# An antibody Fv against the molybdopterin synthase sulfur carrier subunit

How does an antibody grip a surface where greasy side chains lie right beside charged ones? Burying the first kind pays, while stripping water from the second has a cost. That was the problem posed by a patch of strands and loops on our target, the sulfur carrier subunit of a bacterial molybdopterin synthase.

The target sequence: MTAQVTIRYFASLRETAGVPSESFTTAAANARELYEQLSHRYGFKLEEKHLKLSINRSYQPFESTIKSGDEIAFIPPVSGG

The starting Fv: VH: EVQLVESGAEVKKPGSSVKVSCKASGDTSSGRAISWVRQAPGQGLEWMGGIDSVDDTTNYAQKFQGRVTITADESTSTAYMELSSLRSEDTAVYYCARVVLGIADDGGGFDVMEVWGQGTTVTVSS VL: QSALTQPASVSGSLGQSVTISCTGSSSDLGGKNYFSWYQQHPGKAPNLMIYDTNRASGVSNRFSGSKSGNTASLTISGLQAEDEADYYCSSQTSDNKQVFGGGTKLTVL

Backbone model:
């Protein structure tokens, strides 16, 4: 089964992806698999242990399942200066 | 929706510790990021620290580093704030707040304290 | 010592508009200029009103937020007696800590 989700990118992930957000169709079972797919697609260097995951504005663990209509955000650490 | 209920008022002696609980209800299966904010009588709001209950990462305000411990029990949807070595200056109302992702006009993400507990009054006197 | 500066008080008459300012240091905020505004009535918990320039759910359109550089502004139009409260701005530092302004007491005349 596939899900159509909205993905939002922040900071270095946004710069690497070249877009602030996108609609994405995926067969990933959870956000971890989804991030792996996006990392392969765009060449992201950050590992999930350095990211916060948000699903529909709520912070969630990476093993969370995803479903069609979800808004999924991957938030890198904030750095000063 | 989500509601936060804090434990009852406490009266403590200088040198002791206090542990305030913050129980979330009305949300069935979300991870919880909780911040703790205090307010001394007649004073402003002061952020103490927070916990990301997804991975138990904590962040403390420098002023409280070494005296504050924030924990969470995911099985009971309850966060705790413990403040040690209490002084009279620690007399305050202690609030918990649920933190969610805010999206700014430029598309940036930041933490927002969306829902607040009712506050727990802690009085430190001899 | 607050990293965010607000006036101690402002006042306005019923039906008028008032603006409360909040100024931070770009070095303290790391160039991240995302401000939130909270309303607090006496004896009550704070209530989120504005995050960045967006109204929180259920907040009247009489409340609006704006920003320029490291200054945020909360504007309340059509002042009502219930708007009399303390107002706090907040922001997030570069090391992901939260900071509050000193608060502004709004008096409705």
């Amino acid at each position: 089964m596939t899900a159509q989700v909205t993905i939002r990118y922040f900071a270095s992930l946004r710069e690497t992806a070249g877009v602030p957000s996108e609609s994405f169709t995926t067969a990933a079972a959870n956000a971890r698999e989804l991030y792996e797919q996006l990392s392969h697609r765009y060449g992201f260097k950050l590992e999930e242990k350095h990211l916060k995951l948000s699903i529909n504005r709520s912070y969630q663990p990476f093993e969370s399942t995803i479903k069609s209509g979800d808004e999924i955000a991957f938030i890198p650490p904030v750095s000063g200066g | 929706e989500v509601q936060l209920v804090e434990s009852g008022a406490e009266v403590k002696k200088p040198g002791s510790s206090v542990k305030v609980s913050c129980k979330a209800s009305g949300d069935t299966s979300s991870g919880r990021a909780i911040s703790w904010v205090r307010q001394a009588p007649g004073q402003g709001l002061e952020w103490m620290g927070g916990i990301d209950s997804v991975d138990d990462t904590t962040n403390y305000a420098q002023k409280f580093q070494g005296r504050v411990t924030i924990t969470a029990d995911e099985s009971t949807s309850t966060a705790y704030m413990e403040l040690s070595s209490l002084r009279s200056e620690d007399t305050a109302v202690y609030y918990c707040a649920r933190v969610v992702l805010g999206i700014a006009d430029d598309g940036g993400g930041f933490d927002v304290m969306e829902v607040w507990g009712q506050g727990t009054t802690v009085t430190v006197s001899s | 010592q607050s990293a965010l500066t607000q006036p101690a008080s402002v006042s306005g008459s019923l039906g008028q508009s008032v603006t409360i300012s909040c100024t931070g240091s770009s070095s303290d905020l790391g160039g991240k200029n995302y401000f939130s505004w909270y309303q607090q009535h006496p004896g009550k918990a704070p209530n989120l009103m504005i995050y960045d320039t967006n109204r929180a759910s259920g907040v009247s359109n009489r409340f609006s937020g704006s920003k320029s550089g490291n200054t945020a502004s909360l504007t309340i139009s059509g002042l009502q007696a219930e708007d009399e409260a303390d107002y706090y701005c907040s922001s997030q530092t570069s090391d992901n800590k939260q900071v509050f302004g000193g608060g502004t007491k709004l008096t409705v005349l």

All structures and binding effects here were computed, and none was measured. Binder residues carry H: or L: for the heavy or light chain, and unprefixed residues belong to the target. Numbering is sequential along each chain. Each mutant was compared with the parent, the best design up to that point.

## H:L101->W

A note on H:L101->W, in CDR-H3: predicted binding fell sharply. The leucine lay at the heart of the interface, against F10, S54, R57, Y59 and I75, with its backbone hydrogen-bonded to R57. With tryptophan, the binder could not be placed reliably, leaving no new contacts to interpret. The leucine stayed.

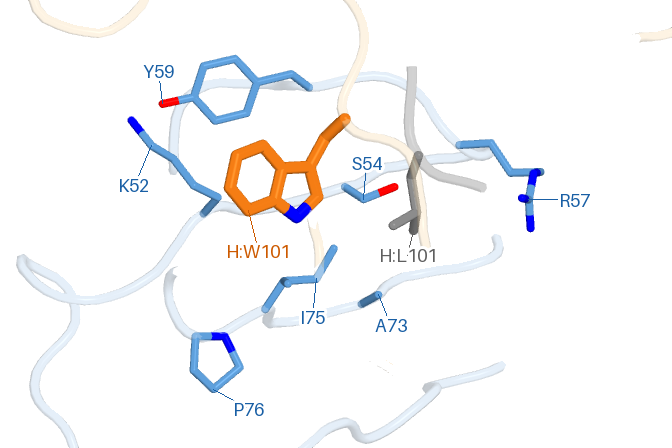
H:L101->W near target S54, R57, Y59 and I75, with the old side chain gray, the new one orange and target residues blue. The close-ups each come from a single predicted structure, whose polar contacts are dashed; some don't hold up in repeat predictions, and the text doesn't count them.

## L:N96->D

If L:N96->D were tested, we would expect it to come out about level with the parent. This CDR-L3 asparagine rested against V78. Aspartate held no lasting contact, while elsewhere H:R32 picked up P61. The V78 contact may have been worth little, or the changes may have cancelled. The mutation was not kept.

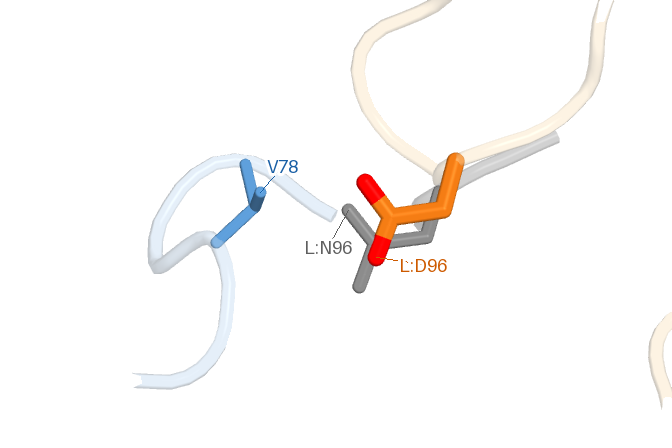
L:N96->D with target V78.

## H:A33->K

Binding was next computed for H:A33->K, in CDR-H1, and the mutation helped. Alanine had only grazed Y59, whereas lysine was long enough to lie against it. Elsewhere, H:D55 gained a salt bridge with K52, and H:L101 lost its contact with Y59. Lysine's methylene groups suit an aromatic neighbor, so the gain may have come from that packing, the salt bridge, or both. This mutant became the parent.

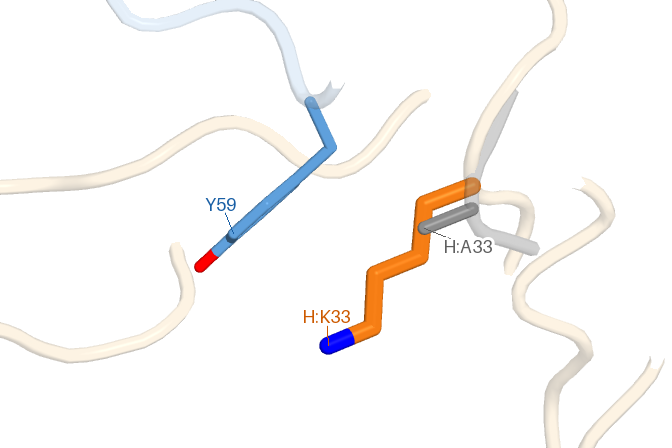
H:A33->K with target Y59.

## H:L101->W alongside H:K33

Think of H:L101->W on this parent as a severe downgrade in predicted binding. Leucine still touched F10, S54, R57 and I75 and kept its backbone bonds to R57. Tryptophan again yielded no trustworthy model of the complex, and the parent stood.

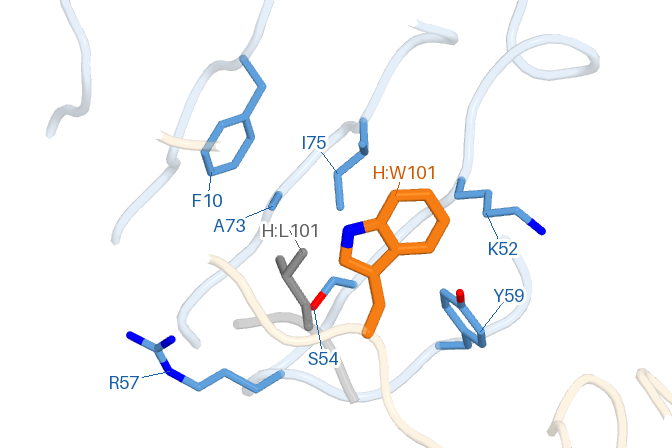
H:L101->W amid target F10, S54, R57, Y59 and I75.

## H:K33->L

As for H:K33->L, modelled binding went down. Leucine lay against Y59 as lysine had, and H:L101 regained that tyrosine. But H:V54 lost Q60, and the salt bridge from H:D55 to K52 disappeared. Notice that the bridge was absent with both alanine and leucine, which suggests that lysine did more than cover Y59. Lysine was retained.

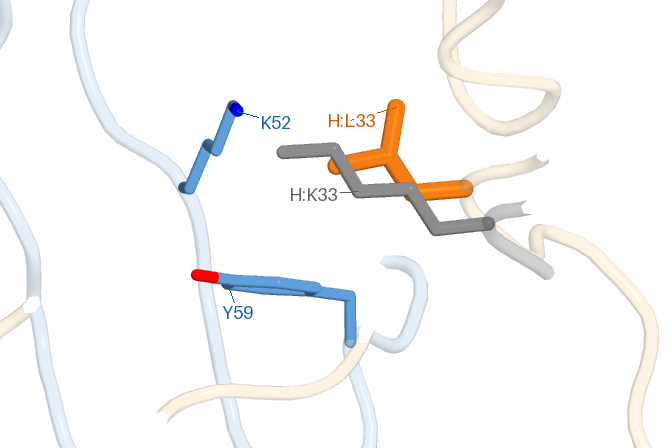
H:K33->L with target K52 and Y59.

## H:D52->L

Put to a test, H:D52->L would be expected to finish ahead of the parent. In CDR-H2, the aspartate had formed a salt bridge with the target's K52. Leucine traded it for packing against both K52 and Y59. Why might giving up a salt bridge pay? H:D55 already paired with that lysine, so a second acid was perhaps worth less than nonpolar cover for the lysine's stalk and the tyrosine ring. The mutation joined H:K33 in the parent.

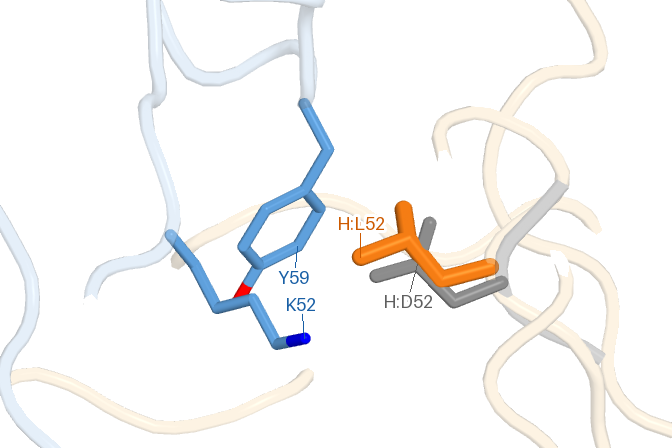
H:D52->L with target K52 and Y59.

## H:L101->M

When binding was modelled for H:L101->M, the mutation hurt badly. Methionine preserved the backbone bonds to R57 and the contacts with F10, S54 and I75. It stopped packing against R57 but reached Y59 and A73. Those contacts did not explain so large a loss, though ordering a flexible side chain may have contributed. Methionine was dropped.

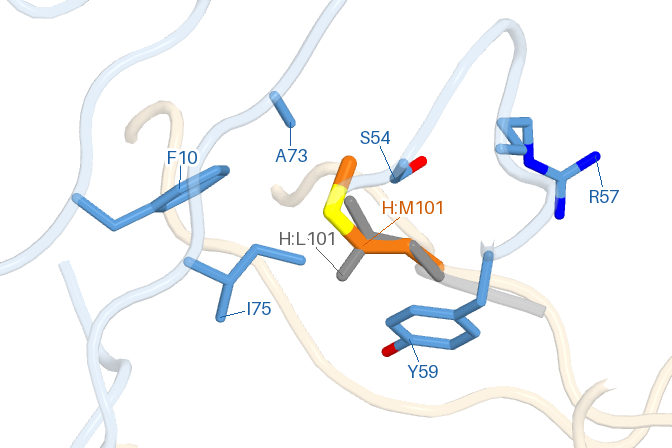
H:L101->M among target F10, S54, R57, Y59, A73 and I75.

## H:L101->W alongside H:K33 and H:L52

Think of H:L101->W on this parent as a major upgrade in predicted binding. Where leucine had touched F10, S54, R57 and I75, the indole settled against F10, Y59 and I75, a good chemical match for a broad aromatic ring. The backbone-to-backbone bond with R57 survived, although the other R57 hydrogen bond went, as did the packing of H:R32 against Q60.

Recall that this mutation had twice fared very poorly. The only difference from its previous background was H:D52->L, so tryptophan's benefit appeared to depend on that leucine, perhaps through their shared neighbor Y59. This mutant became the parent.

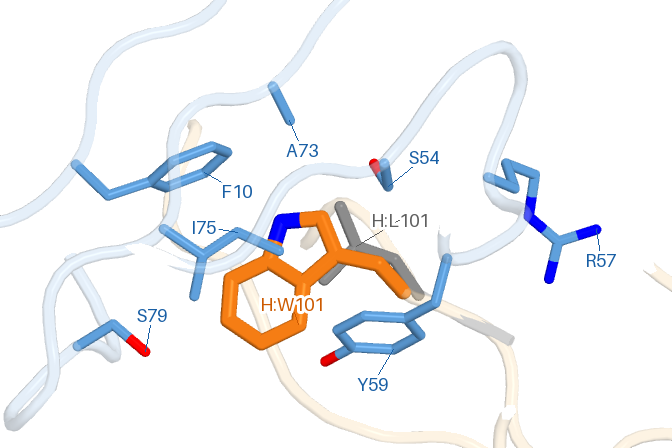
H:L101->W with target F10, R57, Y59 and I75.

## H:T57->W

A note on H:T57->W, in CDR-H2: computed binding dropped steeply. Threonine had hydrogen-bonded to K52, and tryptophan merely leaned on it. H:R32 also lost its hydrogen bond to Q60 and its contact with P61, while H:V54 lost Q60. The bulky ring probably both removed a polar partner and disturbed the nearby loops. Threonine stayed.

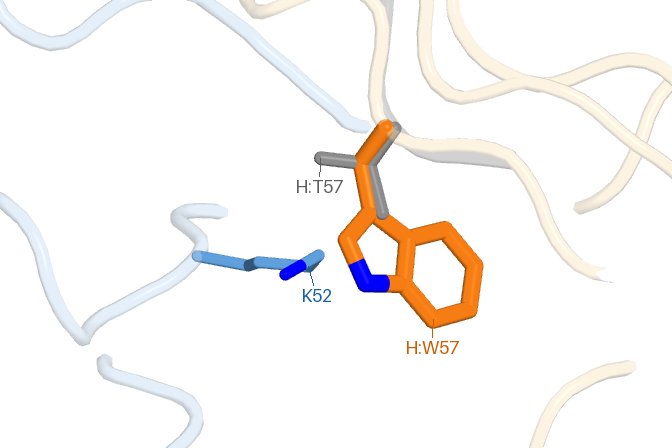
H:T57->W with target K52.

## H:V99->I

In an experiment, H:V99->I would be expected to roughly tie with the parent. Valine and isoleucine each just brushed Y59 from CDR-H3, so the extra carbon apparently found nothing useful to do. The parent was unchanged.

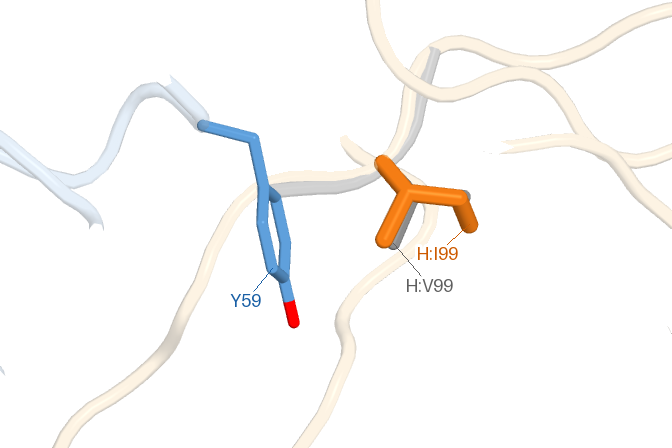
H:V99->I with target Y59.

## L:K32->W

Binding was computed for L:K32->W, which neither helped nor hurt appreciably. Neither side chain at this CDR-L1 position stayed in touch with the target, which probably explains why such different chemistry mattered so little. The mutation was left behind.

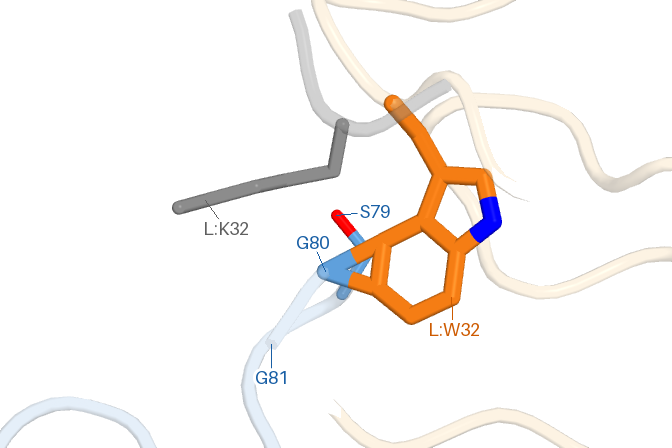
L:K32->W with target S79, G80 and G81.

## H:D111->F

Regard H:D111->F as a large step down in predicted binding. This CDR-H3 aspartate had hydrogen-bonded to Y59. Phenylalanine instead met F10 and I75, with the binder sitting differently on the target. Those greasy contacts looked reasonable, but the lost hydrogen bond may have helped hold the original arrangement. Aspartate was kept.

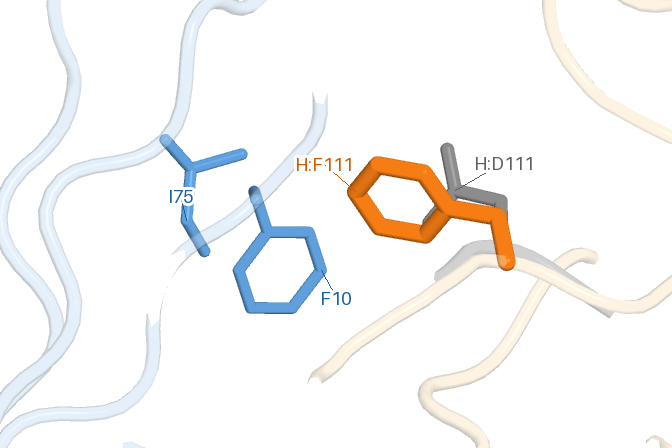
H:D111->F with target F10 and I75, the old binder superimposed on the new pose.

## H:G109->T

With H:G109->T, modelled binding plunged. The glycine, also in CDR-H3, had only skimmed F10, and the mutant could not be positioned with confidence. Contacts therefore told us little, but a branched side chain may have been incompatible with the loop's shape. Glycine remained.

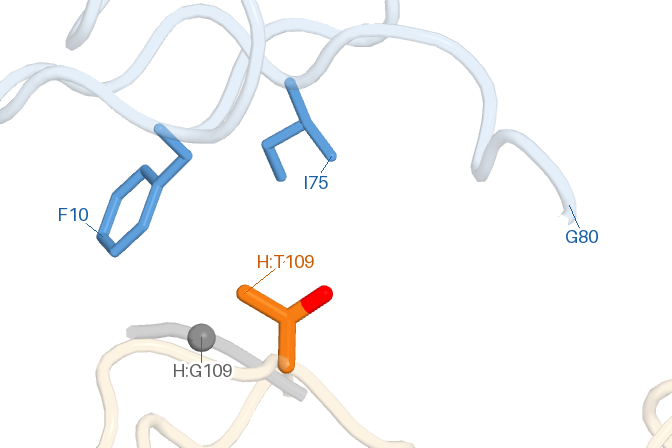
H:G109->T with target F10, I75 and G80.

## H:S29->D

Were H:S29->D tested, the prediction would be a near draw with the parent. In CDR-H1, serine had lightly touched S58, Y59 and Q60. Aspartate packed against Q60 and hydrogen-bonded to it, H:R32 regained its Q60 packing, and H:K33 gained a hydrogen bond to Y59. The added contacts brought no clear benefit, possibly because desolvating a carboxylate offset them. The mutation was not carried forward.

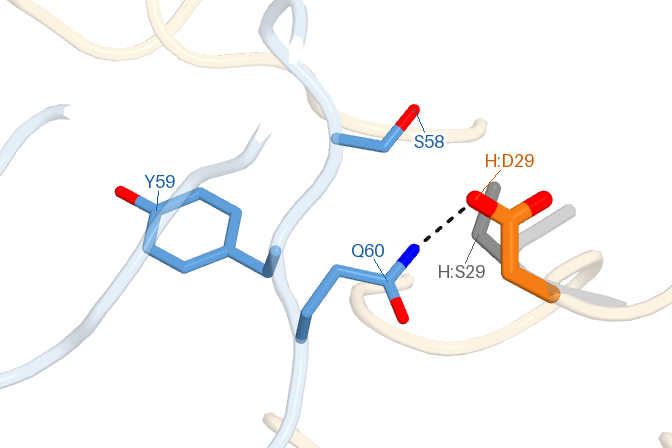
H:S29->D with target S58, Y59 and Q60.

## H:G108->F

Binding was predicted for H:G108->F, in CDR-H3, and it suffered greatly. Glycine and phenylalanine alike made only glancing contact with F10 and R14, so the contacts offered no explanation. As next door, the loop may have needed glycine's small size or backbone freedom. The parent stood.

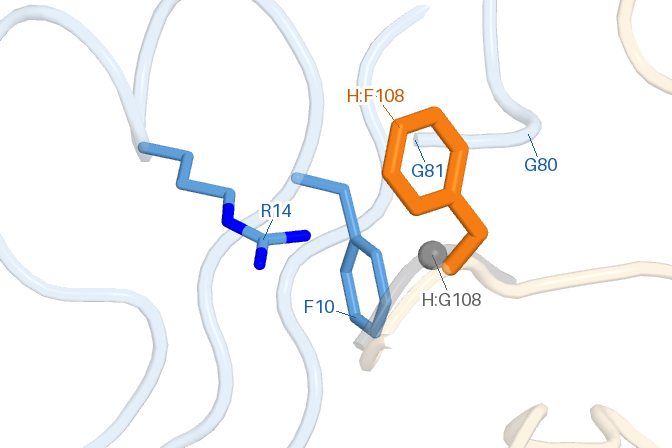
H:G108->F with target F10, R14, G80 and G81.

## What this target wanted from a binder

The best design of the series carried H:A33->K, H:D52->L and H:L101->W. Its predicted binding was far better than that of the starting Fv, and its interface was modelled with confidence.

Its sequence: VH: EVQLVESGAEVKKPGSSVKVSCKASGDTSSGRKISWVRQAPGQGLEWMGGILSVDDTTNYAQKFQGRVTITADESTSTAYMELSSLRSEDTAVYYCARVVWGIADDGGGFDVMEVWGQGTTVTVSS VL: QSALTQPASVSGSLGQSVTISCTGSSSDLGGKNYFSWYQQHPGKAPNLMIYDTNRASGVSNRFSGSKSGNTASLTISGLQAEDEADYYCSSQTSDNKQVFGGGTKLTVL

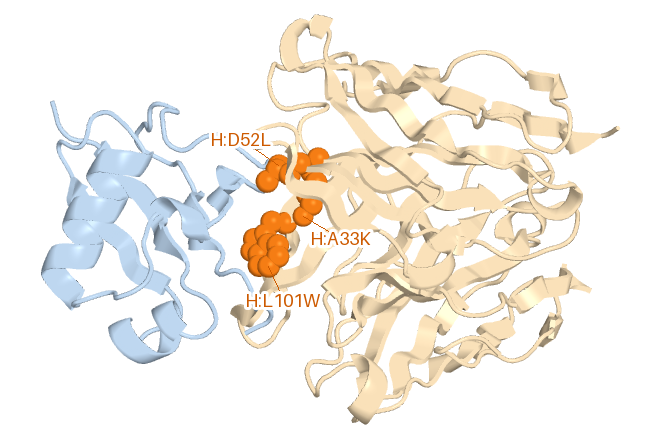
The whole final complex, with the target pale blue, the binder pale orange and side chains that differ from the start as orange spheres.

So what should you take away? The predictions favored a heavy-chain interface gathered around the target's Y59. They preferred lysine at H:33 and leucine at H:52 against that ring and, with those in place, tryptophan at H:101 spanning F10, Y59 and I75 while its backbone bonded to R57. H:V54, H:V100 and H:I103 supplied further packing.

Around that core, the favored design matched polar groups with polar partners: H:D55 and H:T57 for K52, H:D111 for Y59, H:E114 for R57, H:R98 for S58 and H:R32 for Q60. The mutations tried at H:29, H:99 and in the light chain made little difference.

The predictions argued against aromatic replacements for H:T57 or H:D111, bulk in place of H:G108 or H:G109, and methionine at H:101. They also disfavored tryptophan at H:101 while H:52 was still aspartate, so judge a large central side chain together with the residues that share its contacts.